User: A lysine near the end of the target chain, modelled against glutamates and a tyrosine from a nanobody, marks this site on menaquinone-dependent protoporphyrinogen oxidase from Oceanotoga.

The target is: MKSLIIYSSKKGTGEKIANYIKDSVDTEIQIEKIKKGLEINQNDYENIILISSVYAGTMNKEFIKFSENLLLNKNSEQKIYFLVVSGFEEKFQEFVENNIRNNLDKIDMIEYAGYCYDFNKMNFFEKFIIKKVAKVNESVENIRKDNIEKVIKKII

The starting nanobody is: QVQLVESGGGLVQPGGSLRLSCAASGFTDNTLTMGWFRQDPGKEREFVAALFPSIDWTAYADSVKGRFTISRDNAKNTLYLQMNNPKPEDTAVYYCARKASGGYSREAEYYDYWGQGTQVTVSS

Structure prediction before any mutation:
Amino acid sequence: MKSLIIYSSKKGTGEKIANYIKDSVDTEIQIEKIKKGLEINQNDYENIILISSVYAGTMNKEFIKFSENLLLNKNSEQKIYFLVVSGFEEKFQEFVENNIRNNLDKIDMIEYAGYCYDFNKMNFFEKFIIKKVAKVNESVENIRKDNIEKVIKKII
Amino acid sequence: QVQLVESGGGLVQPGGSLRLSCAASGFTDNTLTMGWFRQDPGKEREFVAALFPSIDWTAYADSVKGRFTISRDNAKNTLYLQMNNPKPEDTAVYYCARKASGGYSREAEYYDYWGQGTQVTVSS
């Protein structure tokens, strides 16, 4: 049936993953970037994929609000999948639990989606911070397609 | 070698209680999600409950919420399912399961390790 992807990212990783999922299936997928006041009739969708980037342990505030409302209003016909974008694979589930405080048990699957650092999309200060914190010297793409495929298999 | 062994199944009357145990051995990472599934003959395994050990986060199928409790004894490396007020529709083979990697799922196909199962029969 119809699937929805809601994503949050500052540097394009969430969008890249959303497009990868859309390109991997023949079914209809609506993709929306989180923004204040986003209006979605969730009852139109059987599969809902939430893709969140985590920055300094924190998810986007509007994404959190939207996600908790979505989980609160989940019906029995819906499946909700959560993909986490983070440079810290060992902490991704902790990041979800610390940010989504209500109805987390209503999520059907939580998976680590990997990360990207695209230095062409960063200013000097952003590159300096990422090089120091993530200990990388150049643009890197480490998207966990194997984990994303687990979600793709559910929406085919 | 890794192993999950269920015990505690049997016959129980409606309104009674039963506690299932799952002894886990050979695992080097005790922070990964474990759960209980159940299966009627000829049907797919159905999610019952899951526990993420690092913060004792739990999830339940709607059909058992409020009646069943999942828990873990870290010292004994044992997962439990306390079945209170069972109903005839709770009759099934109950399986303990564990993931090999991080994350959470209600779907049986994403659990990597399984026990042999223990039969629970709720008399009518």
């Amino acid at each position: 049936m119809k699937s929805l992807i809601i994503y949050s990212s500052k540097k394009g990783t969430g969008e890249k993953i959303a497009n990868y999922i859309k390109d991997s299936v023949d079914t209809e997928i609506q993709i929306e970037k989180i923004k204040k006041g986003l209006e979605i009739n969730q009852n139109d969708y059987e599969n809902i994929i939430l893709i969140s980037s985590v920055y300094a342990g924190t998810m986007n505030k509007e994404f959190i609000k939207f996600s908790e409302n979505l989980l609160l209003n989940k019906n029995s016909e819906q499946k909700i999948y959560f993909l986490v974008v983070s440079g810290f694979e060992e902490k991704f589930q902790e990041f979800v639990e610390n940010n989504i405080r209500n109805n987390l048990d209503k999520i059907d699957m939580i998976e680590y989606a990997g990360y990207c650092y695209d230095f062409n999309k960063m200013n000097f200060f952003e590159k300096f911070i990422i090089k120091k914190v993530a200990k990388v010297n150049e643009s890197v793409e480490n998207i966990r397609k194997d984990n994303i495929e687990k979600v793709i298999k559910k929406i085919i | 070698q890794v192993q999950l062994v269920e015990s505690g199944g049997g016959l129980v009357q409606p309104g009674g209680s039963l506690r299932l145990s799952c002894a886990a051995s050979g695992f080097t990472d005790n922070t990964l999600t474990m759960g209980w599934f159940r299966q009627d003959p000829g049907k797919e395994r159905e999610f019952v409950a899951a526990l993420f050990p690092s913060i004792d986060w739990t999830a339940y199928a709607d059909s058992v919420k409020g009646r069943f409790t999942i828990s873990r004894d870290n010292a004994k490396n044992t997962l439990y399912l306390q079945m209170n007020n069972p109903k005839p529709e709770d009759t099934a083979v109950y399986y303990c399961a564990r993931k090999a990697s991080g994350g959470y799922s209600r779907e049986a196909e994403y659990y990597d390790y399984w026990g042999q199962g223990t039969q629970v029969t709720v008399s009518s």

How should I read each step?

Model: Each mutation is made on the parent, the best design so far, and compared with it. The structures and the changes in binding are all computed, not measured. Numbering runs sequentially along each chain, without an antibody scheme.

User: In the binder's CDR3 loop, Arg106 hydrogen-bonds to the backbone of target Asp105 and pairs backbones with target Asp108. Does R106A strengthen or weaken the complex?

Model: It weakens the predicted complex, so the parent stays. The variant has no reliable placement, but removing the arginine side chain probably costs its bond to the target backbone.

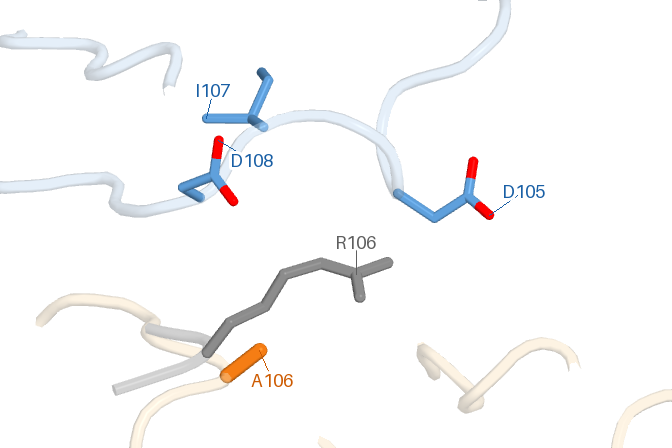
R106A beside target Asp105, Ile107 and Asp108, with the old side chain gray, the new one orange and target residues blue. The close-ups each come from a single predicted structure, whose polar contacts are dashed; the text goes by what most predictions agree on, which may be fewer bonds.

User: With R106W replacing that same arginine, does the binder attach better?

Model: No, it is predicted to attach far less well, again without a dependable pose. Since both small and bulky replacements lose, arginine's flexible, polar reach seems to matter.

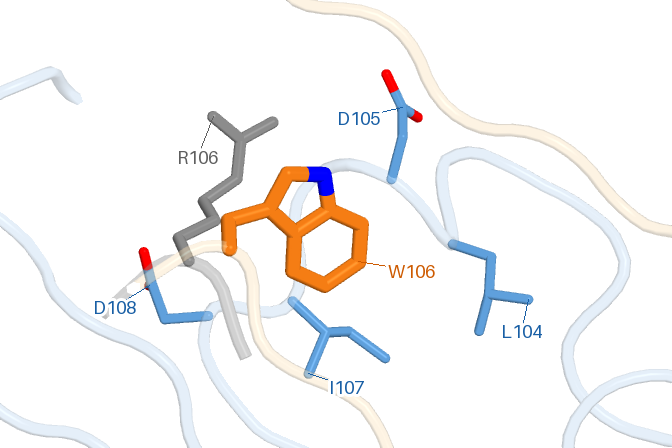
R106W with target Leu104, Asp105, Ile107 and Asp108.

User: Binder Ser101, in CDR3, only grazes target Lys150. How does S101W stack up against the parent?

Model: Far behind on predicted binding. Its placement is uncertain, though the large indole ring may simply lack room.

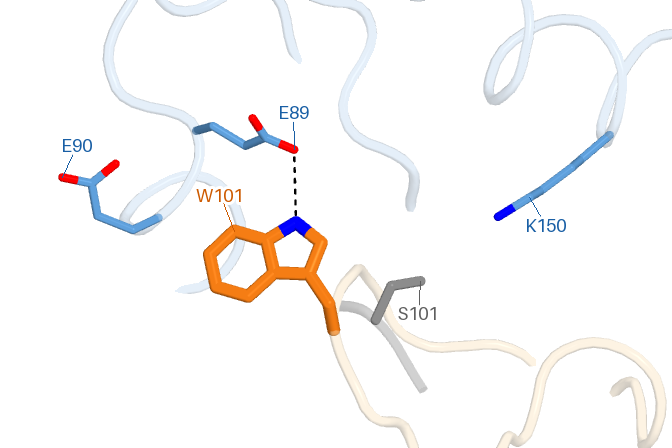
S101W with target Glu89, Glu90 and Lys150.

User: Binder Glu107, in CDR3, rests against target Lys154 and forms a salt bridge with it. Say what E107Q does to the interaction.

Model: It greatly loosens the modelled interaction, and no trustworthy pose emerges. Glutamine keeps the shape and drops the charge, but that alone does not establish the cause.

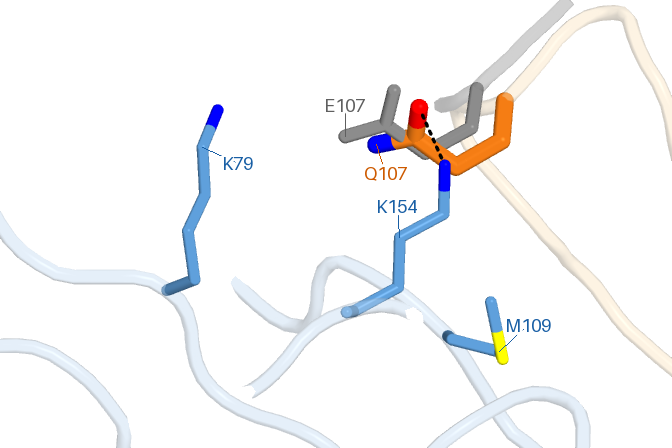
E107Q with target Lys79, Met109 and Lys154.

User: In the binder's CDR2, Phe52 lies against Gln93 on a target helix. Does F52I strengthen or weaken the complex?

Model: It strengthens the predicted complex and is carried forward. Ile52 still meets target Gln93, so the contacts do not explain the gain; a smaller, branched side chain may fit the helix more easily.

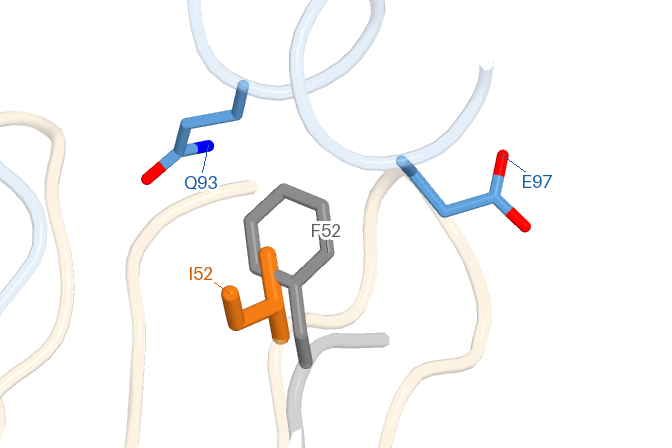
F52I with target Gln93 and Glu97.

User: Binder Trp57, also in CDR2, touches target Leu104 and Asp105. Does the binder attach better after W57V?

Model: Yes, it is expected to, and W57V joins F52I in the parent. Val57 contacts target Val96, Arg101 and Leu104. Binder Ile55 now reaches target Val96, binder Ala59 reaches target Leu104, and binder Tyr60 makes a backbone hydrogen bond to target Asp105, while binder Gly103 loses its bond to target Gln93. Shedding the large ring probably lets CDR2 settle onto this hydrophobic patch.

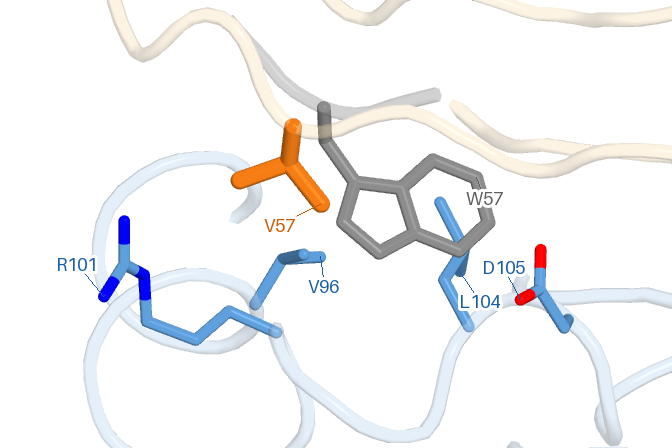
W57V with target Val96, Arg101, Leu104 and Asp105.

User: S101Y returns to the binder serine that brushes target Lys150. How does it compare with the parent?

Model: It falls far behind in computed binding. Tyr101 finds no lasting contact with the target. Together with the tryptophan result, this suggests that a large aromatic here disturbs CDR3 and offers nothing in return.

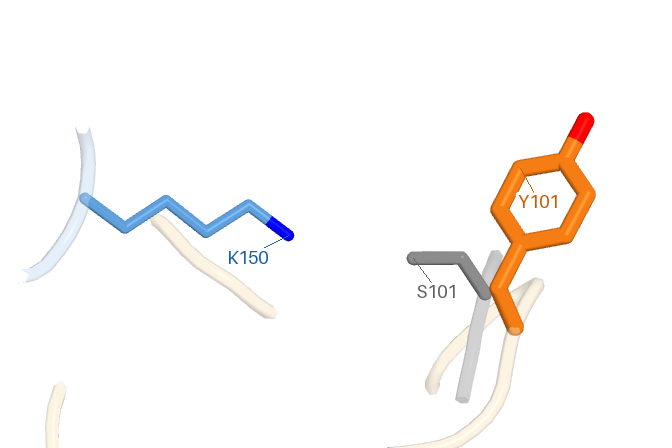
S101Y with target Lys150.

User: Binder Gly102, in CDR3, scarcely meets target Glu111. What does G102E do to the interaction?

Model: Nothing notable; the predicted interaction holds, and the parent keeps glycine. Glu102 leans on target Phe92, but a charged side chain probably gains little from a nonpolar ring.

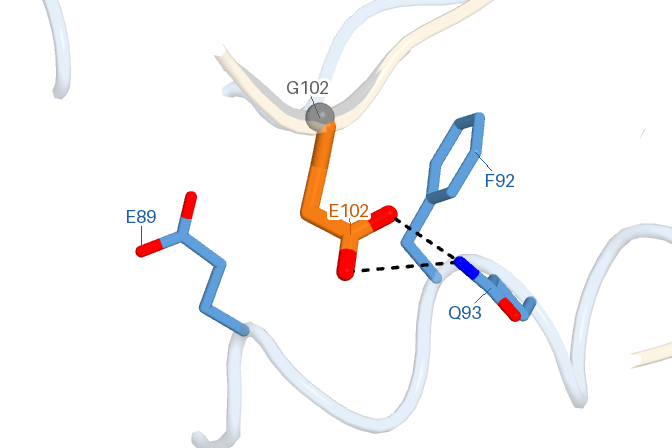
G102E with target Glu89, Phe92 and Gln93.

User: Binder Ser105, in CDR3, lightly touches target Asp108 and Met109. Does S105K strengthen or weaken the complex?

Model: It sharply weakens the predicted complex and leaves the pose unresolved. The serine's neighbours on both sides pair with the target backbone, so a long lysine may crowd that close approach.

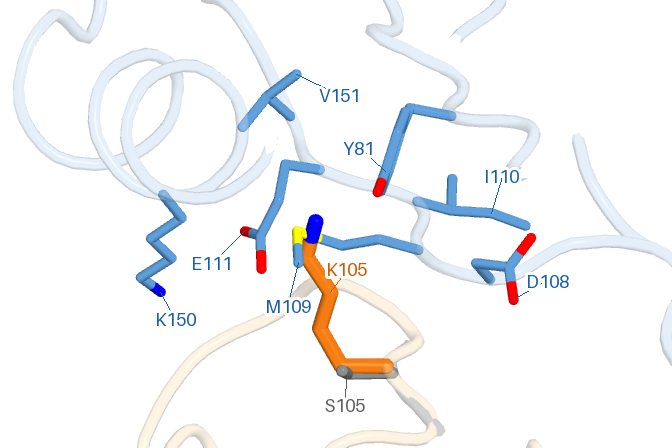
S105K laid onto the parent's pose, with target residues including Tyr81, Asp108, Met109 and Glu111.

User: Binder Ala59, in CDR2, sits against target Leu104 and Asp105. Does A59T make the binder attach better?

Model: No, it is predicted to attach less well. Thr59 keeps those contacts, but binder Tyr104 and Arg106 lose their hydrogen bonds to the backbones of target Ile107 and Asp105, respectively. The extra bulk may nudge CDR3 out of position.

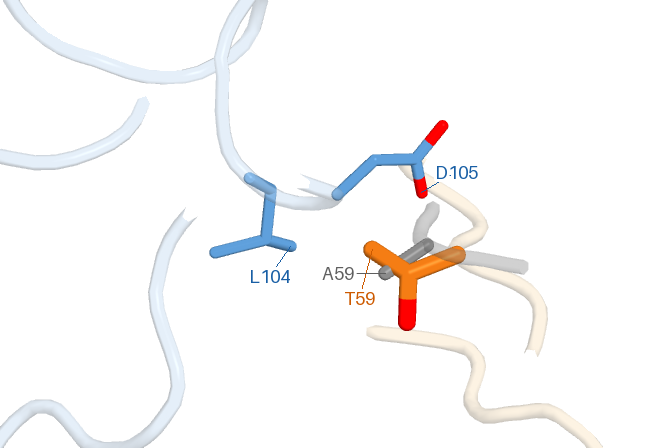
A59T with target Leu104 and Asp105.

User: Binder Glu109, in CDR3, forms a salt bridge with target Lys154. Where does E109D stand against the parent?

Model: Behind it on modelled binding. Asp109 keeps the bridge, so the contacts show no clear cause. Its shorter reach may make the geometry less favorable.

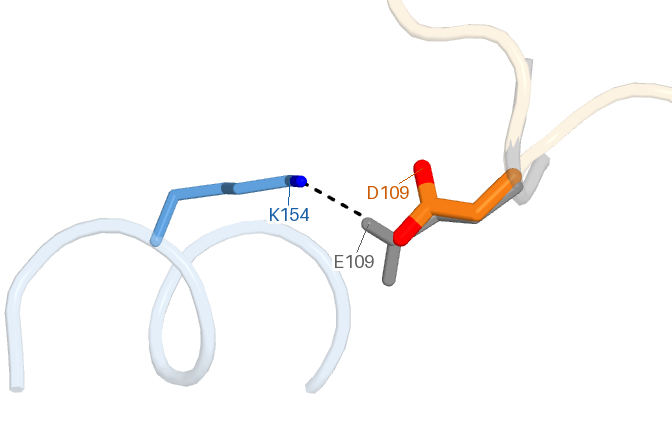
E109D with target Lys154.

User: Binder Glu107 still lies against target Lys154 and pairs with its charge. Say what E107I does to the interaction.

Model: It tightens the predicted interaction, so the parent now carries E107I too. Ile107 gives up the salt bridge but stays against target Lys154, plausibly along the lysine's hydrocarbon stem. Glutamine, tried on an earlier parent, may lose because it offers neither a charge nor a comparable nonpolar surface.

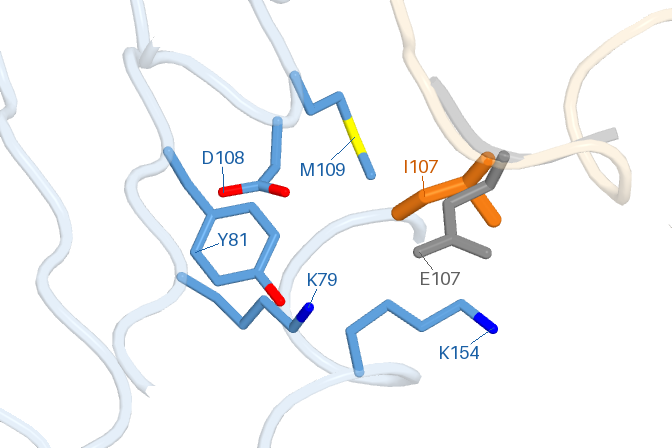
E107I with target Lys79, Tyr81, Asp108, Met109 and Lys154.

User: Binder Ser54, in CDR2, just skims target Gln93. Does S54H strengthen or weaken the complex?

Model: Neither, by prediction, so serine stays. His54 has no persistent target partner. Binder Thr31 gains a backbone hydrogen bond to target Gln93 while binder Ala59 loses touch with target Asp105, and these shifts may cancel.

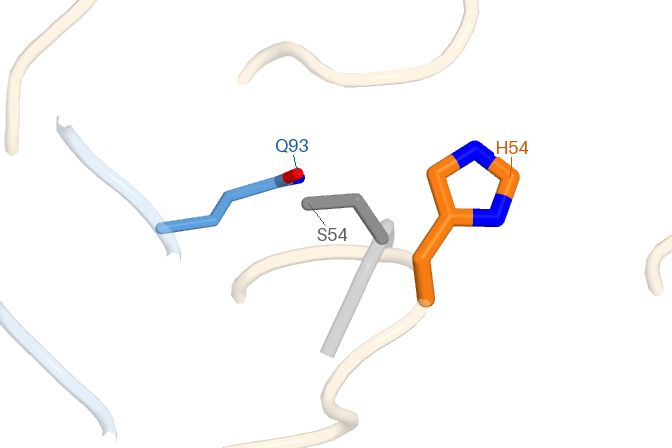
S54H with target Gln93.

User: Binder Tyr110, in CDR3, lies across target Met109, Lys150 and Lys154 and hydrogen-bonds to the backbone of that Lys150. Does the binder attach better after Y110M?

Model: No, it is expected to attach less well. Met110 keeps target Met109 and Lys150 but loses the hydrogen bond and the Lys154 contact. Binder Ser105 gains a bond to the backbone of target Asp108, while binder Val57 and Tyr104 part from target Leu104 and Met109, respectively. The tyrosine's ring and hydroxyl probably help seat the wider interface.

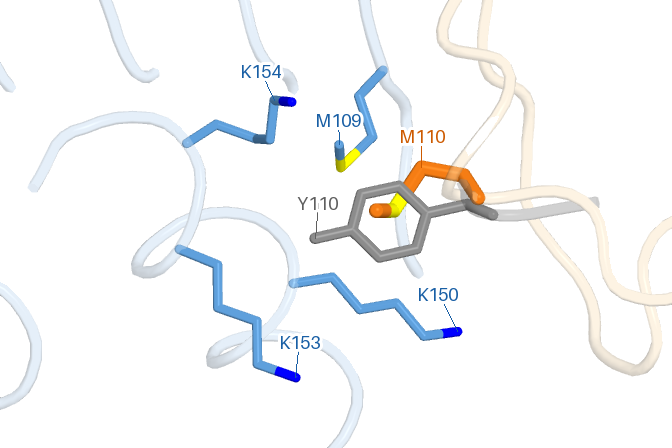
Y110M with target Met109, Lys150, Lys153 and Lys154.

User: Binder Tyr104, in CDR3, contacts target Leu104, Met109 and Ile110, hydrogen-bonds to the backbones of target Leu104 and Ile107, and pairs backbones with target Ile110. How does Y104I stack up against the parent?

Model: Far behind on predicted binding, with no convincing pose, so tyrosine stays. Isoleucine is hydrophobic but lacks the ring's reach and the hydroxyl, which likely anchor the loop beside the target strand.

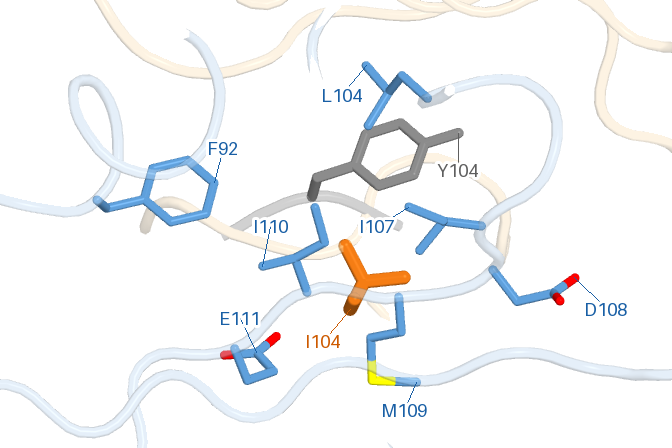
Y104I laid onto the parent's pose, with target residues including Leu104, Ile107, Met109 and Ile110.

User: Which design ranks highest overall?

Model: The one carrying F52I, W57V and E107I, which is predicted to bind far better than the start.

Its sequence is: QVQLVESGGGLVQPGGSLRLSCAASGFTDNTLTMGWFRQDPGKEREFVAALIPSIDVTAYADSVKGRFTISRDNAKNTLYLQMNNPKPEDTAVYYCARKASGGYSRIAEYYDYWGQGTQVTVSS

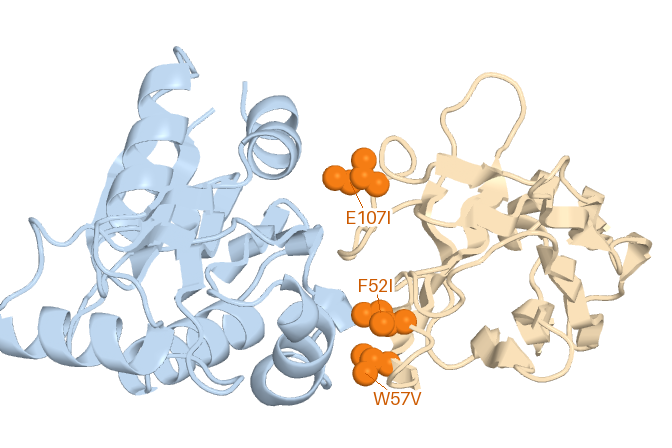
The whole final complex, with the target pale blue, the binder pale orange and the side chains that differ from the start as orange spheres.

User: What does this target want from a binder?

Model: The predictions favor a CDR3 that pairs its backbone with target Asp108 and Ile110, with binder Tyr104 and Arg106 adding side-chain hydrogen bonds. Around target Lys154, they favor the binder's aromatic Tyr110, nonpolar Ile107 and long, acidic Glu109. Modelled salt bridges also join binder Lys65 to target Asp105 and binder Lys99 to target Glu111, though no step tests them.

In CDR2, they favor compact hydrophobic side chains, binder Ile52, Val57 and Ala59, over the patch around target Val96 and Leu104. On the binder, they disfavor large aromatics at 101, lysine at 105, glutamine at 107 and threonine at 59. A small residue with little target contact is not necessarily free to grow.